# A nanobody against a Deinococcus AIG2-like protein

Target, a gamma-glutamylcyclotransferase AIG2-like domain-containing protein from Deinococcus (possibly one domain of it): MMDLPAYVFVYGTLKPGYRNYPVALKAGPHDVVGRATLKGFTMFGLSPEFYPGITEGDGVIEGVVLKYHDMDTALPILDELEELHLDPPGYRRDVLTVHLEDGSLLDCIVYIYIRQSRLQQAGIYSIPTGVWQED

Starting binder, a nanobody: QVKLQESGGGLVQPGESLTLSCAVSVRGFSIFAMGWYRQAPGKQREMVASIFSGGTTNYLDSVKGRFTVSRDNTKNTVKLQMNSLKPEDTAIYYCNADIREGRIFTEYWGQGTQVTVSS

Structure prediction before any mutation:
């Protein structure tokens, strides 16, 4: 029996209006709950791949919370998108507390970058704002 | 160049079955998702069924149990088996594919095939 929340915190290419949001739509019907922040992480970008990752740190990450109507169906699709199945995996899945704009707290699924071999290569740049932008 | 070619539409009576097929021509890229959307007159296009490279399927609630999506990764073909067809299923059905290059996903559409279920 799965005890994971119906919420996912997206901070990169899956945000509404961003390049891969159509994939979030294919993972299933969902509500856009709103903007949120995740504390205790640092954001970086990957060049030339043009997508972000986050790892534990002292920063604040800005993102959006999606509430999937059927997370049991959506989760394996999101996991595949985030390459959890690869060796080495791209991201790991955690459940973390985010802060909504109204100050309330929400436990969300979050994908954390873990491909260490890539992080030791050129083309890693800091995003100190914690805000991924594609424009 | 990615091309999608649909077949299998037609006119049927309620309760009958149809099989839609779509061949996806692509070289050198993986196909993350394949599936079917439909658009009835005066309505927005809606997802009917999707099948992902890992085998997960996702269905519109109103077709669950009646429709089955499947894919053949050797031939890059997606099929939609439509059983117990109802007049409400009347629509143009579009093949859809998401082609993956790393974390870049590009969506492609077929031309559509008409399915008409007489009332």
């Amino acid at each position: 029996m799965m005890d994971l929340p119906a919420y996912v915190f997206v901070y990169g290419t899956l945000k509404p209006g961003y390049r891969n949001y159509p994939v979030a739509l294919k993972a299933g019907p969902h509500d856009v709950v709103g903007r949120a922040t995740l504390k205790g992480f640092t954001m970086f970008g990957l060049s030339p791949e043009f997508y972000p990752g986050i790892t534990e740190g002292d920063g604040v990450i800005e993102g959006v919370v999606l509430k999937y109507h059927d997370m049991d169906t959506a989760l394996p699709i999101l996991d595949e998108l985030e390459e959890l199945h690869l060796d080495p995996p791209g991201y790991r899945r955690d459940v973390l507390t985010v802060h909504l704009e109204d100050g309330s707290l929400l436990d969300c699924i979050v994908y954390i970058y873990i491909r260490q071999s890539r992080l030791q290569q050129a083309g890693i740049y800091s995003i100190p704002t914690g805000v991924w932008q594609e424009d | 160049q990615v091309k999608l070619q649909e077949s299998g539409g037609g006119l049927v009576q309620p309760g009958e079955s149809l099989t839609l097929s779509c061949a996806v021509s692509v070289r050198g890229f993986s196909i993350f998702a394949m599936g079917w959307y439909r658009q009835a007159p005066g309505k927005q296009r809606e997802m009917v069924a999707s099948i992902f490279s890992g085998g997960t399927t996702n269905y519109l609630d109103s077709v669950k149990g009646r429709f089955t999506v499947s894919r053949d990764n050797t031939k890059n073909t997606v099929k939609l088996q439509m059983n117990s067809l109802k007049p409400e299923d009347t629509a143009i059905y579009y093949c859809n594919a998401d082609i993956r290059e790393g974390r870049i996903f590009t969506e492609y559409w077929g031309q559509g095939t008409q399915v008409t279920v007489s009332s």

Residues are numbered sequentially along each chain, not by an antibody scheme. The target site includes the helical residues Val23, Lys26, Ile77, Glu80, Leu81 and Glu82, the strand residues Tyr51 and Tyr91, and the loop residues Asn20 and Glu83. The nanobody meets it mainly through its three binding loops, CDR1, CDR2 and CDR3.

All structures and binding changes here are computed, not measured. Each step makes one or more swaps in the parent sequence, meaning the best nanobody so far, and is compared with it.

## CDR3 and its partners in CDR2

Step 1. In terms of predicted binding, Arg103Tyr is an improvement over the starting design. Arg103, in CDR3, lies against the target's Tyr51 and Tyr91, forms a salt bridge with Glu82 and hydrogen-bonds to the backbone of Leu81. Tyrosine gives up those polar links but keeps the aromatic neighbors and the main-chain bond to the target's Asn20. It also settles against Leu81, Glu82 and Glu83, hydrogen-bonding to Glu83 and the Glu82 backbone. A broad ring with a polar tip seems to suit this mixed aromatic and acidic patch better than a flexible positive charge. The swap is carried forward.

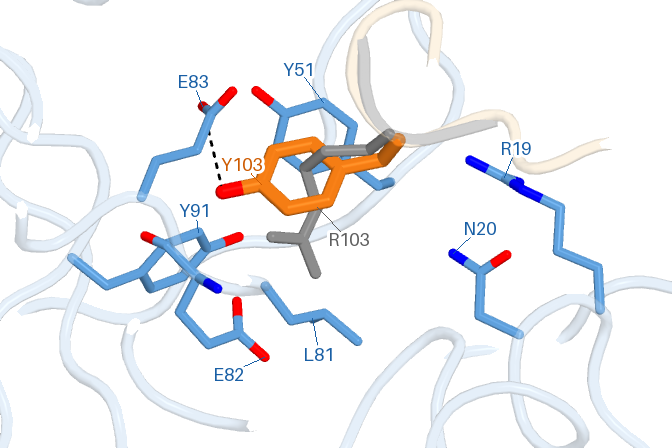
Arg103Tyr among the target's Tyr51, Glu82, Glu83 and Tyr91, with the old side chain in gray, the new one in orange and target residues in blue. In every panel, a dashed line is a polar contact in that particular model; only those that persist from model to model count as bonds in the text.

Step 2. Incorporating Arg100His/Phe105Gln/Glu107Tyr is expected to reduce affinity sharply. In the parent's CDR3, Arg100 pairs with the target's Glu83 and bonds to the backbone of Glu80 and Leu81, Phe105 covers Asn20 and Val23, and Glu107 pairs with Lys26. The variant has no reliable pose. It strips away charges and a nonpolar ring together, so no single swap can be blamed.

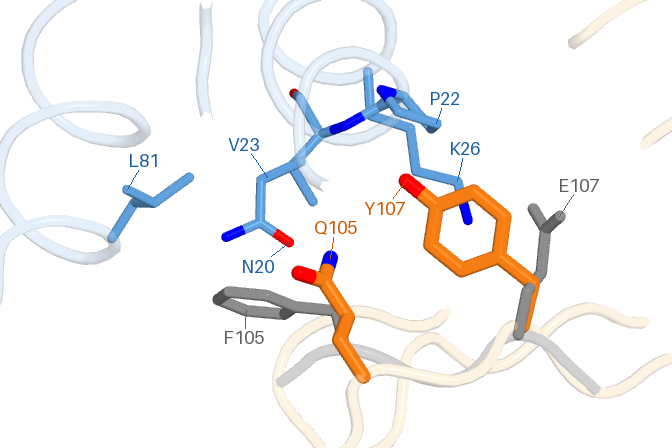
Phe105Gln and Glu107Tyr, overlaid on the parent's pose near the target's Asn20, Val23 and Lys26.

Step 3. Against the target, Gly54Ser/Tyr103Phe/Phe105Tyr makes for a much worse predicted binder. Gly54, in CDR2, bonds through its backbone to the target's Glu80, an approach that a side chain might hinder. The other swaps remove the hydroxyl from 103 and add one to 105, near the target's nonpolar Val23. The complex cannot be modelled with confidence, leaving these explanations open.

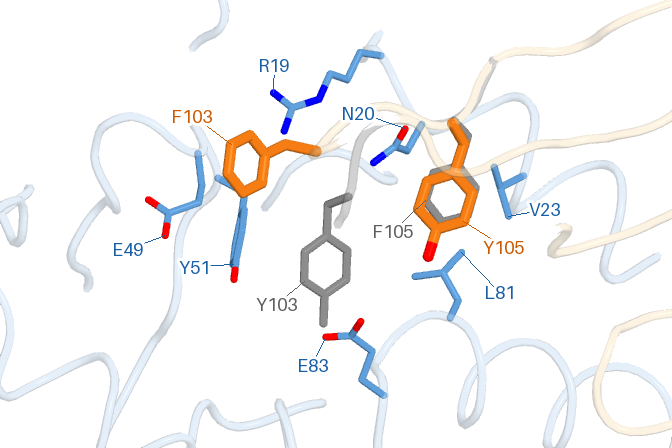
Tyr103Phe and Phe105Tyr, superimposed on the parent's pose beside the target's Asn20, Val23, Tyr51 and Glu83.

Step 4. Predicted binding with Asn58Val/Ile99Leu/Tyr103His holds at about the parent's level. Asn58, in CDR2, rests on the target's Thr73, whereas valine only grazes Lys26, Thr73 and Ile77. Position 99, in CDR3, makes no lasting contact either way. His103 keeps the backbone bond to the target's Asn20 and still meets Tyr51 and Glu83, but loses tyrosine's other interactions. Nearby, the binder's Arg100 no longer lies against Glu83, while its Phe32 gains contact with Ile77. Gains and losses may cancel, and the parent is kept.

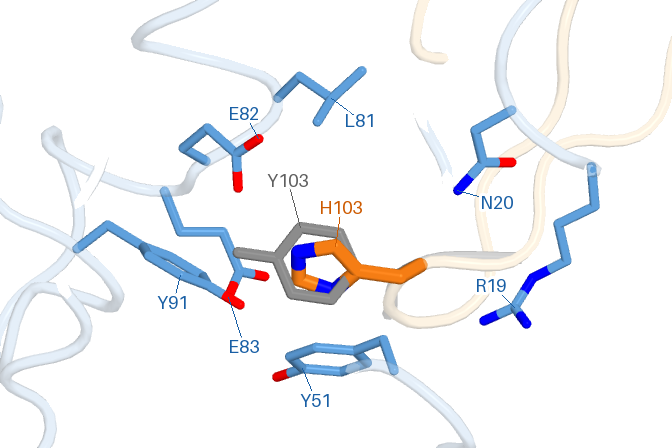
Tyr103His with the target's Asn20, Tyr51, Glu83 and Tyr91.

## Around the target's Lys26 and Ile77

Step 5. What Phe52Val does, basically, is cut predicted binding severely. The CDR2 ring spans the target's Lys26 and Ile77. Valine still meets Ile77 and picks up Glu80, but no longer reaches Lys26. The binder's Phe32 gains contact with Ile77, and its Tyr103 loses contact with Leu81. Valine is probably too small to fill the space between the lysine's hydrocarbon stem and the isoleucine, so nonpolar character alone is not enough. Phe52 stays.

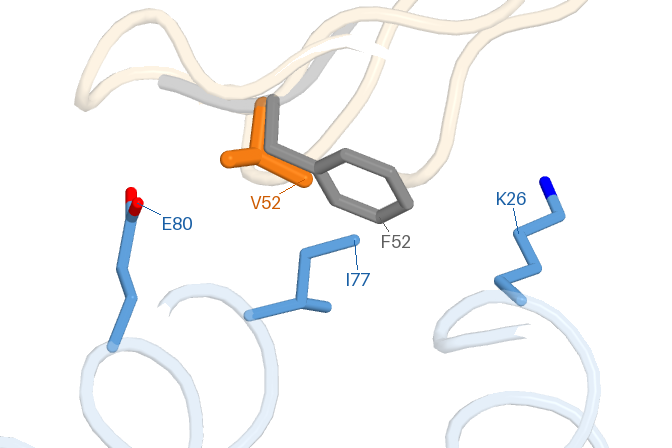
Phe52Val beside the target's Lys26, Ile77 and Glu80.

Step 6. In terms of modelled binding, Asp98Gln is a long way backward from the parent sequence. Asp98, in CDR3, sits against the target's Lys26 and forms a salt bridge with it. Glutamine is longer and neutral, and no dependable pose emerges with it. This lone swap suggests that the charge, the short reach or both are important, even with the binder's Glu107 still available to the same lysine.

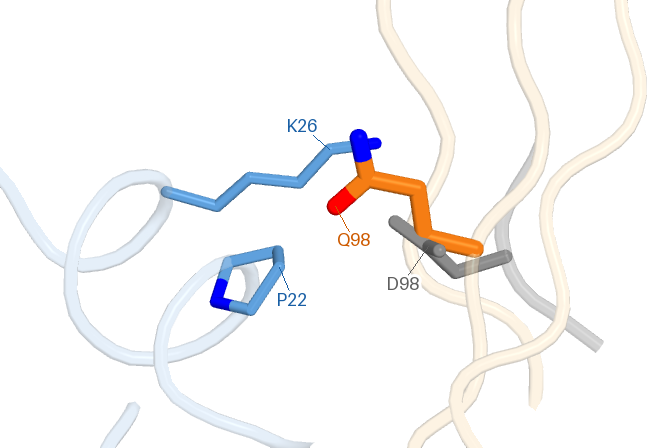
Asp98Gln, placed on the parent's pose near the target's Pro22 and Lys26.

Step 7. Incorporating Thr57Ala/Asn58Val is predicted to boost affinity. Both positions are in CDR2, and 57 only brushes the target's Thr73 before and after. Val58 trades asparagine's firmer contact with Thr73 for light touches across Lys26, Ala27, Gly28, Thr73 and Ile77. A small nonpolar group may suit this rim, but such faint contacts do not really explain the gain. Val58 also appeared in the unchanged outcome of step 4, so credit goes to the pair. Both swaps enter the parent sequence.

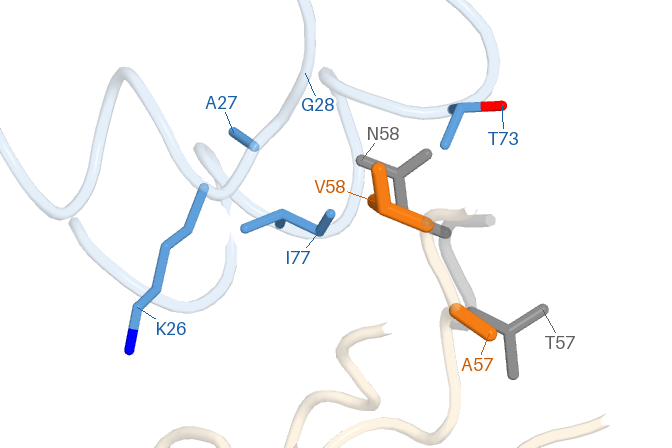
Thr57Ala and Asn58Val near the target's Lys26, Ala27, Gly28, Thr73 and Ile77.

Step 8. Against the target, Phe52Arg/Ser53Arg/Tyr103Phe makes for a far weaker binder in the prediction. In the parent, Phe52 covers the target's Lys26 and Ile77, Ser53 hydrogen-bonds to Glu80, and Tyr103 bonds to Glu83. The variant's placement is uncertain. Arginines might look attractive near Glu80, but they crowd long, positive side chains into a close-fitting spot beside Lys26, which could account for the loss.

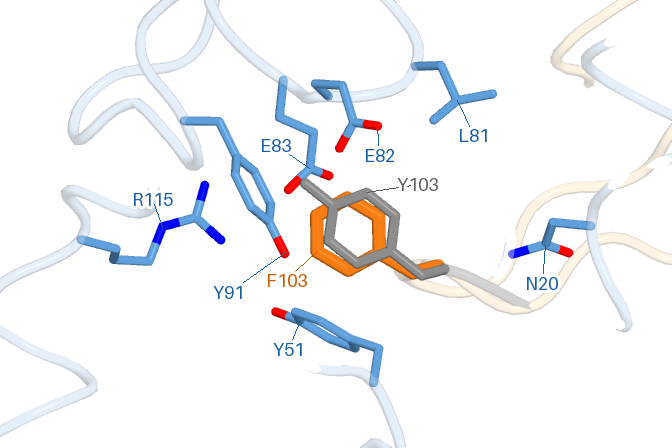
Tyr103Phe, overlaid on the parent's pose among the target's Tyr51, Glu82, Glu83 and Tyr91.

## CDR1 and the middle of the site

Step 9. Computed binding with Ser30Pro/Ile31Val/Ala33Val improves. None of these CDR1 positions has a steady contact in the parent. Afterward, only Val33 reaches the target, lightly, at Lys26, while the binder's Phe105 loses a contact with Leu81. The contacts do not account for the gain. Proline restricts the backbone and valine adds bulk at 33, so the set may steady the loop carrying Phe32. All three swaps are carried forward.

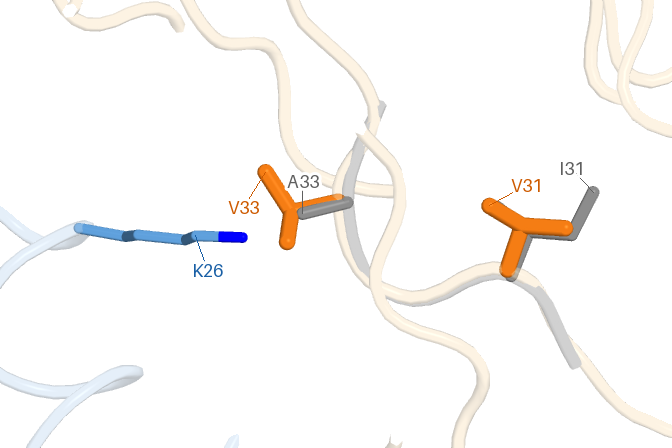
Ile31Val and Ala33Val, shown with the target's Lys26.

Step 10. What Thr56Ser/Asn96Lys/Asp98Val does, basically, is reduce predicted binding heavily. Thr56, in CDR2, leans on the target's Thr73 and Ile77, and serine lacks its methyl group. In CDR3, Asn96 hydrogen-bonds to the target's Lys26 and Asp98 balances its charge. The variant finds no convincing pose. Removing the acid while bringing in another lysine plausibly makes this cluster repulsive, in keeping with step 6.

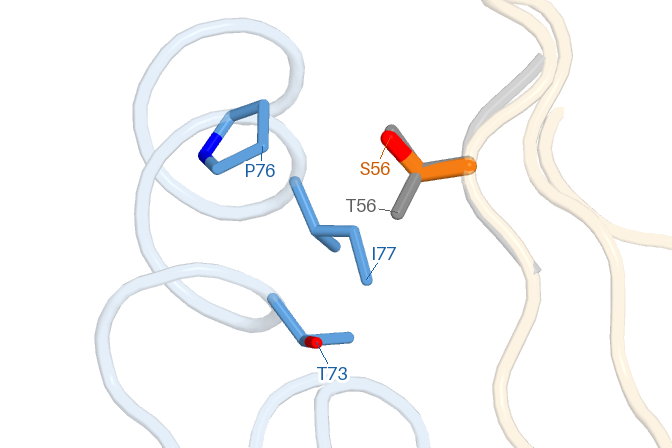
Thr56Ser, set on the parent's pose next to the target's Thr73, Pro76 and Ile77.

Step 11. In terms of predicted binding, Phe32Arg/Asn96Tyr/Asp98Glu is a major setback from the parent sequence. Phe32 nestles against the target's Val23, Glu80 and Leu81, and arginine puts a charge into that largely nonpolar spot. Tyr96 and Glu98 enlarge two binder residues that meet the target's Lys26. No trustworthy arrangement results. Keeping the negative charge at 98 does not rescue this set, though glutamate is not tested alone.

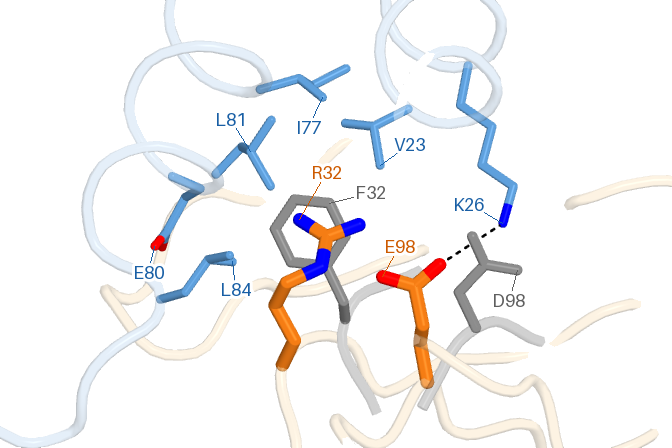
Phe32Arg and Asp98Glu near the target's Val23, Lys26, Glu80 and Leu81.

Step 12. Incorporating Phe32Tyr/Gly54Thr/Phe105Tyr is expected to lower affinity greatly. Both phenylalanines contact the target's Val23, and each gains a hydroxyl that would be costly to bury without a partner. Threonine adds a branched side chain where the binder's backbone meets the target's Glu80. The pose is unresolved. As in step 3, positions 54 and 105 change together, so their effects cannot be separated.

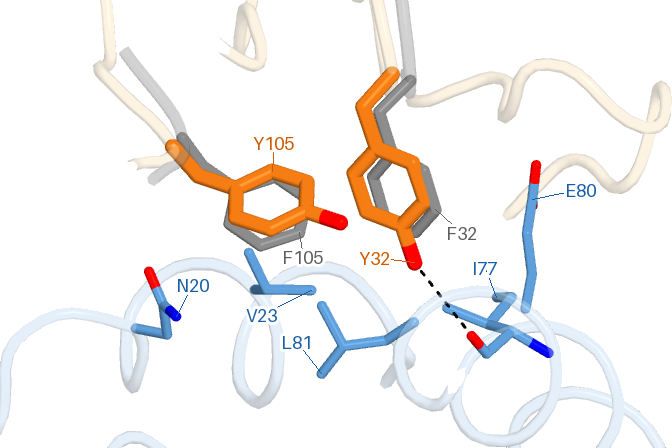
Phe32Tyr and Phe105Tyr beside the target's Asn20, Val23, Glu80 and Leu81.

## The rings and acids facing the target's helices

Step 13. Against the target, Phe32Ile/Glu107Tyr makes for a much poorer predicted binder. Isoleucine stays nonpolar but lacks the flat face that Phe32 presents to the target's Val23 and Leu81. Tyr107 cannot replace the salt bridge to Lys26. Either loss could matter, and the variant does not settle into a credible pose.

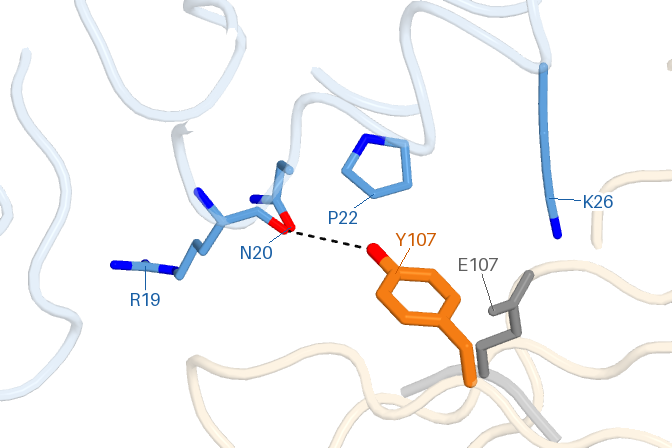
Glu107Tyr near the target's Arg19, Asn20, Pro22 and Lys26.

Step 14. Modelled binding with Phe32Gly/Glu107Asp worsens drastically. Glycine removes the ring that covers the target's Val23 and Leu81, and may loosen CDR1. Aspartate keeps the charge at 107 but has less reach toward the target's Lys26. With no reliable structure, a cavity and a stretched salt bridge both remain possible causes.

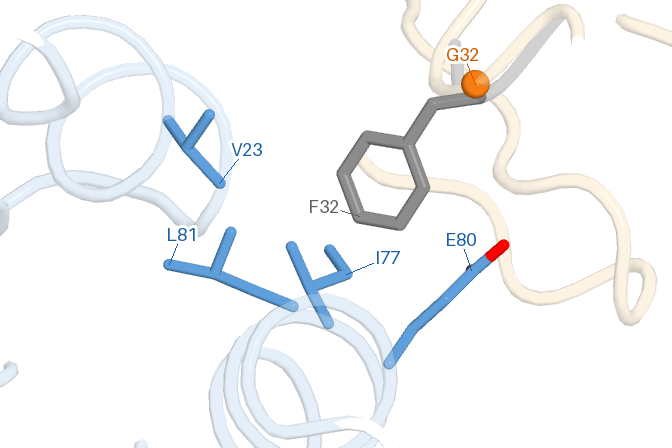
Phe32Gly with the target's Val23, Ile77, Glu80 and Leu81.

Step 15. What Phe52Leu/Asp98Tyr does, basically, is weaken predicted binding a great deal. Both parent residues touch the target's Lys26, Phe52 with its ring and Asp98 through a salt bridge. The variant lacks both features and cannot be placed with confidence. This agrees with steps 5 and 6, where changing either position alone is costly.

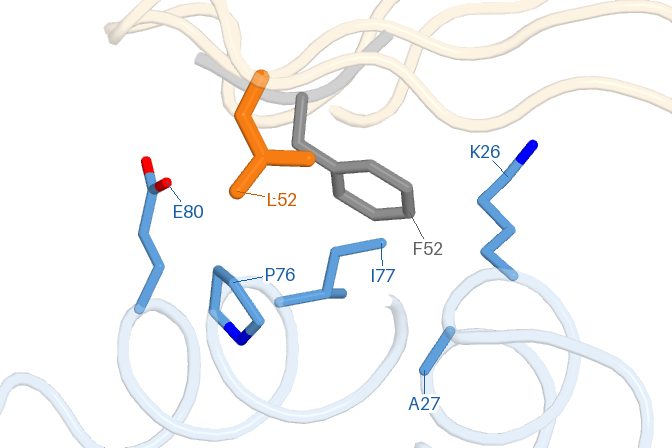
Phe52Leu near the target's Lys26, Ala27, Ile77 and Glu80.

Step 16. In terms of predicted binding, Asn96Tyr/Tyr103Phe is a step backward from the parent sequence. Tyr96 only skims the target's Lys26, losing asparagine's hydrogen bond, and the binder's Asp98 no longer sits as snugly against that lysine. Phe103 keeps the backbone bond to the target's Asn20 and much of the ring contact, but loses Tyr91 and the hydrogen bonds to Glu82 and Glu83. The binder's Phe105 regains Leu81. Lost polar contacts are a likely cause, and the parent is kept. Since a pose survives here, these swaps probably do not by themselves explain the larger losses in steps 3, 8 and 11.

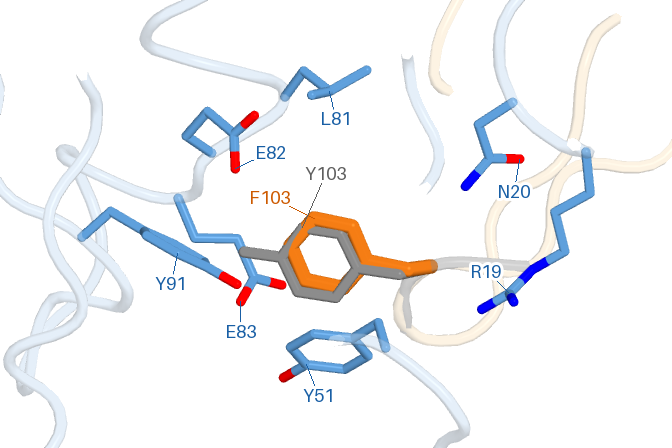
Tyr103Phe among the target's Asn20, Tyr51, Glu82, Glu83 and Tyr91.

## The whole interface

The best design is the one from step 9, carrying Ser30Pro/Ile31Val/Ala33Val/Thr57Ala/Asn58Val/Arg103Tyr. It is predicted to bind far better than the starting nanobody, and its interface is modelled with confidence.

Final sequence: QVKLQESGGGLVQPGESLTLSCAVSVRGFPVFVMGWYRQAPGKQREMVASIFSGGTAVYLDSVKGRFTVSRDNTKNTVKLQMNSLKPEDTAIYYCNADIREGYIFTEYWGQGTQVTVSS

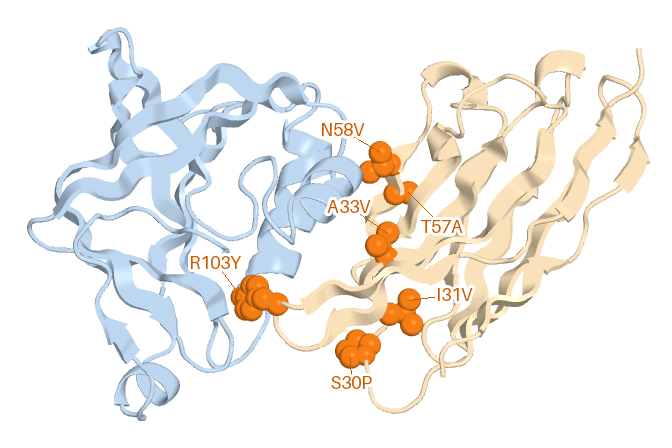
The final complex, with the target in pale blue, the binder in pale orange and side chains that differ from the start as orange spheres.

The predictions favor a binder that surrounds the target's Lys26 with a short acid at 98, another acid at 107, a small hydrogen-bonding residue at 96 and a phenylalanine at 52 that also reaches Ile77. They favor tyrosine at 103, with its ring against the target's Tyr51 and Tyr91 and hydrogen bonds toward Glu82 and Glu83. Single swaps support the choices at 52, 98 and 103.

The remaining evidence comes from combined swaps. It favors keeping the binder's Phe32 and Phe105 over the target's Val23, Ser53 and Gly54 beside Glu80, Thr56 against Thr73 and Ile77, and Arg100 paired with Glu83. Room for predicted gains also lies at the edges, in positions 30, 31, 33, 57 and 58, where small nonpolar residues help as sets. The changes to avoid are shrinking the central rings or making them polar, removing the acids around the target's Lys26, and bringing positive charge close to it.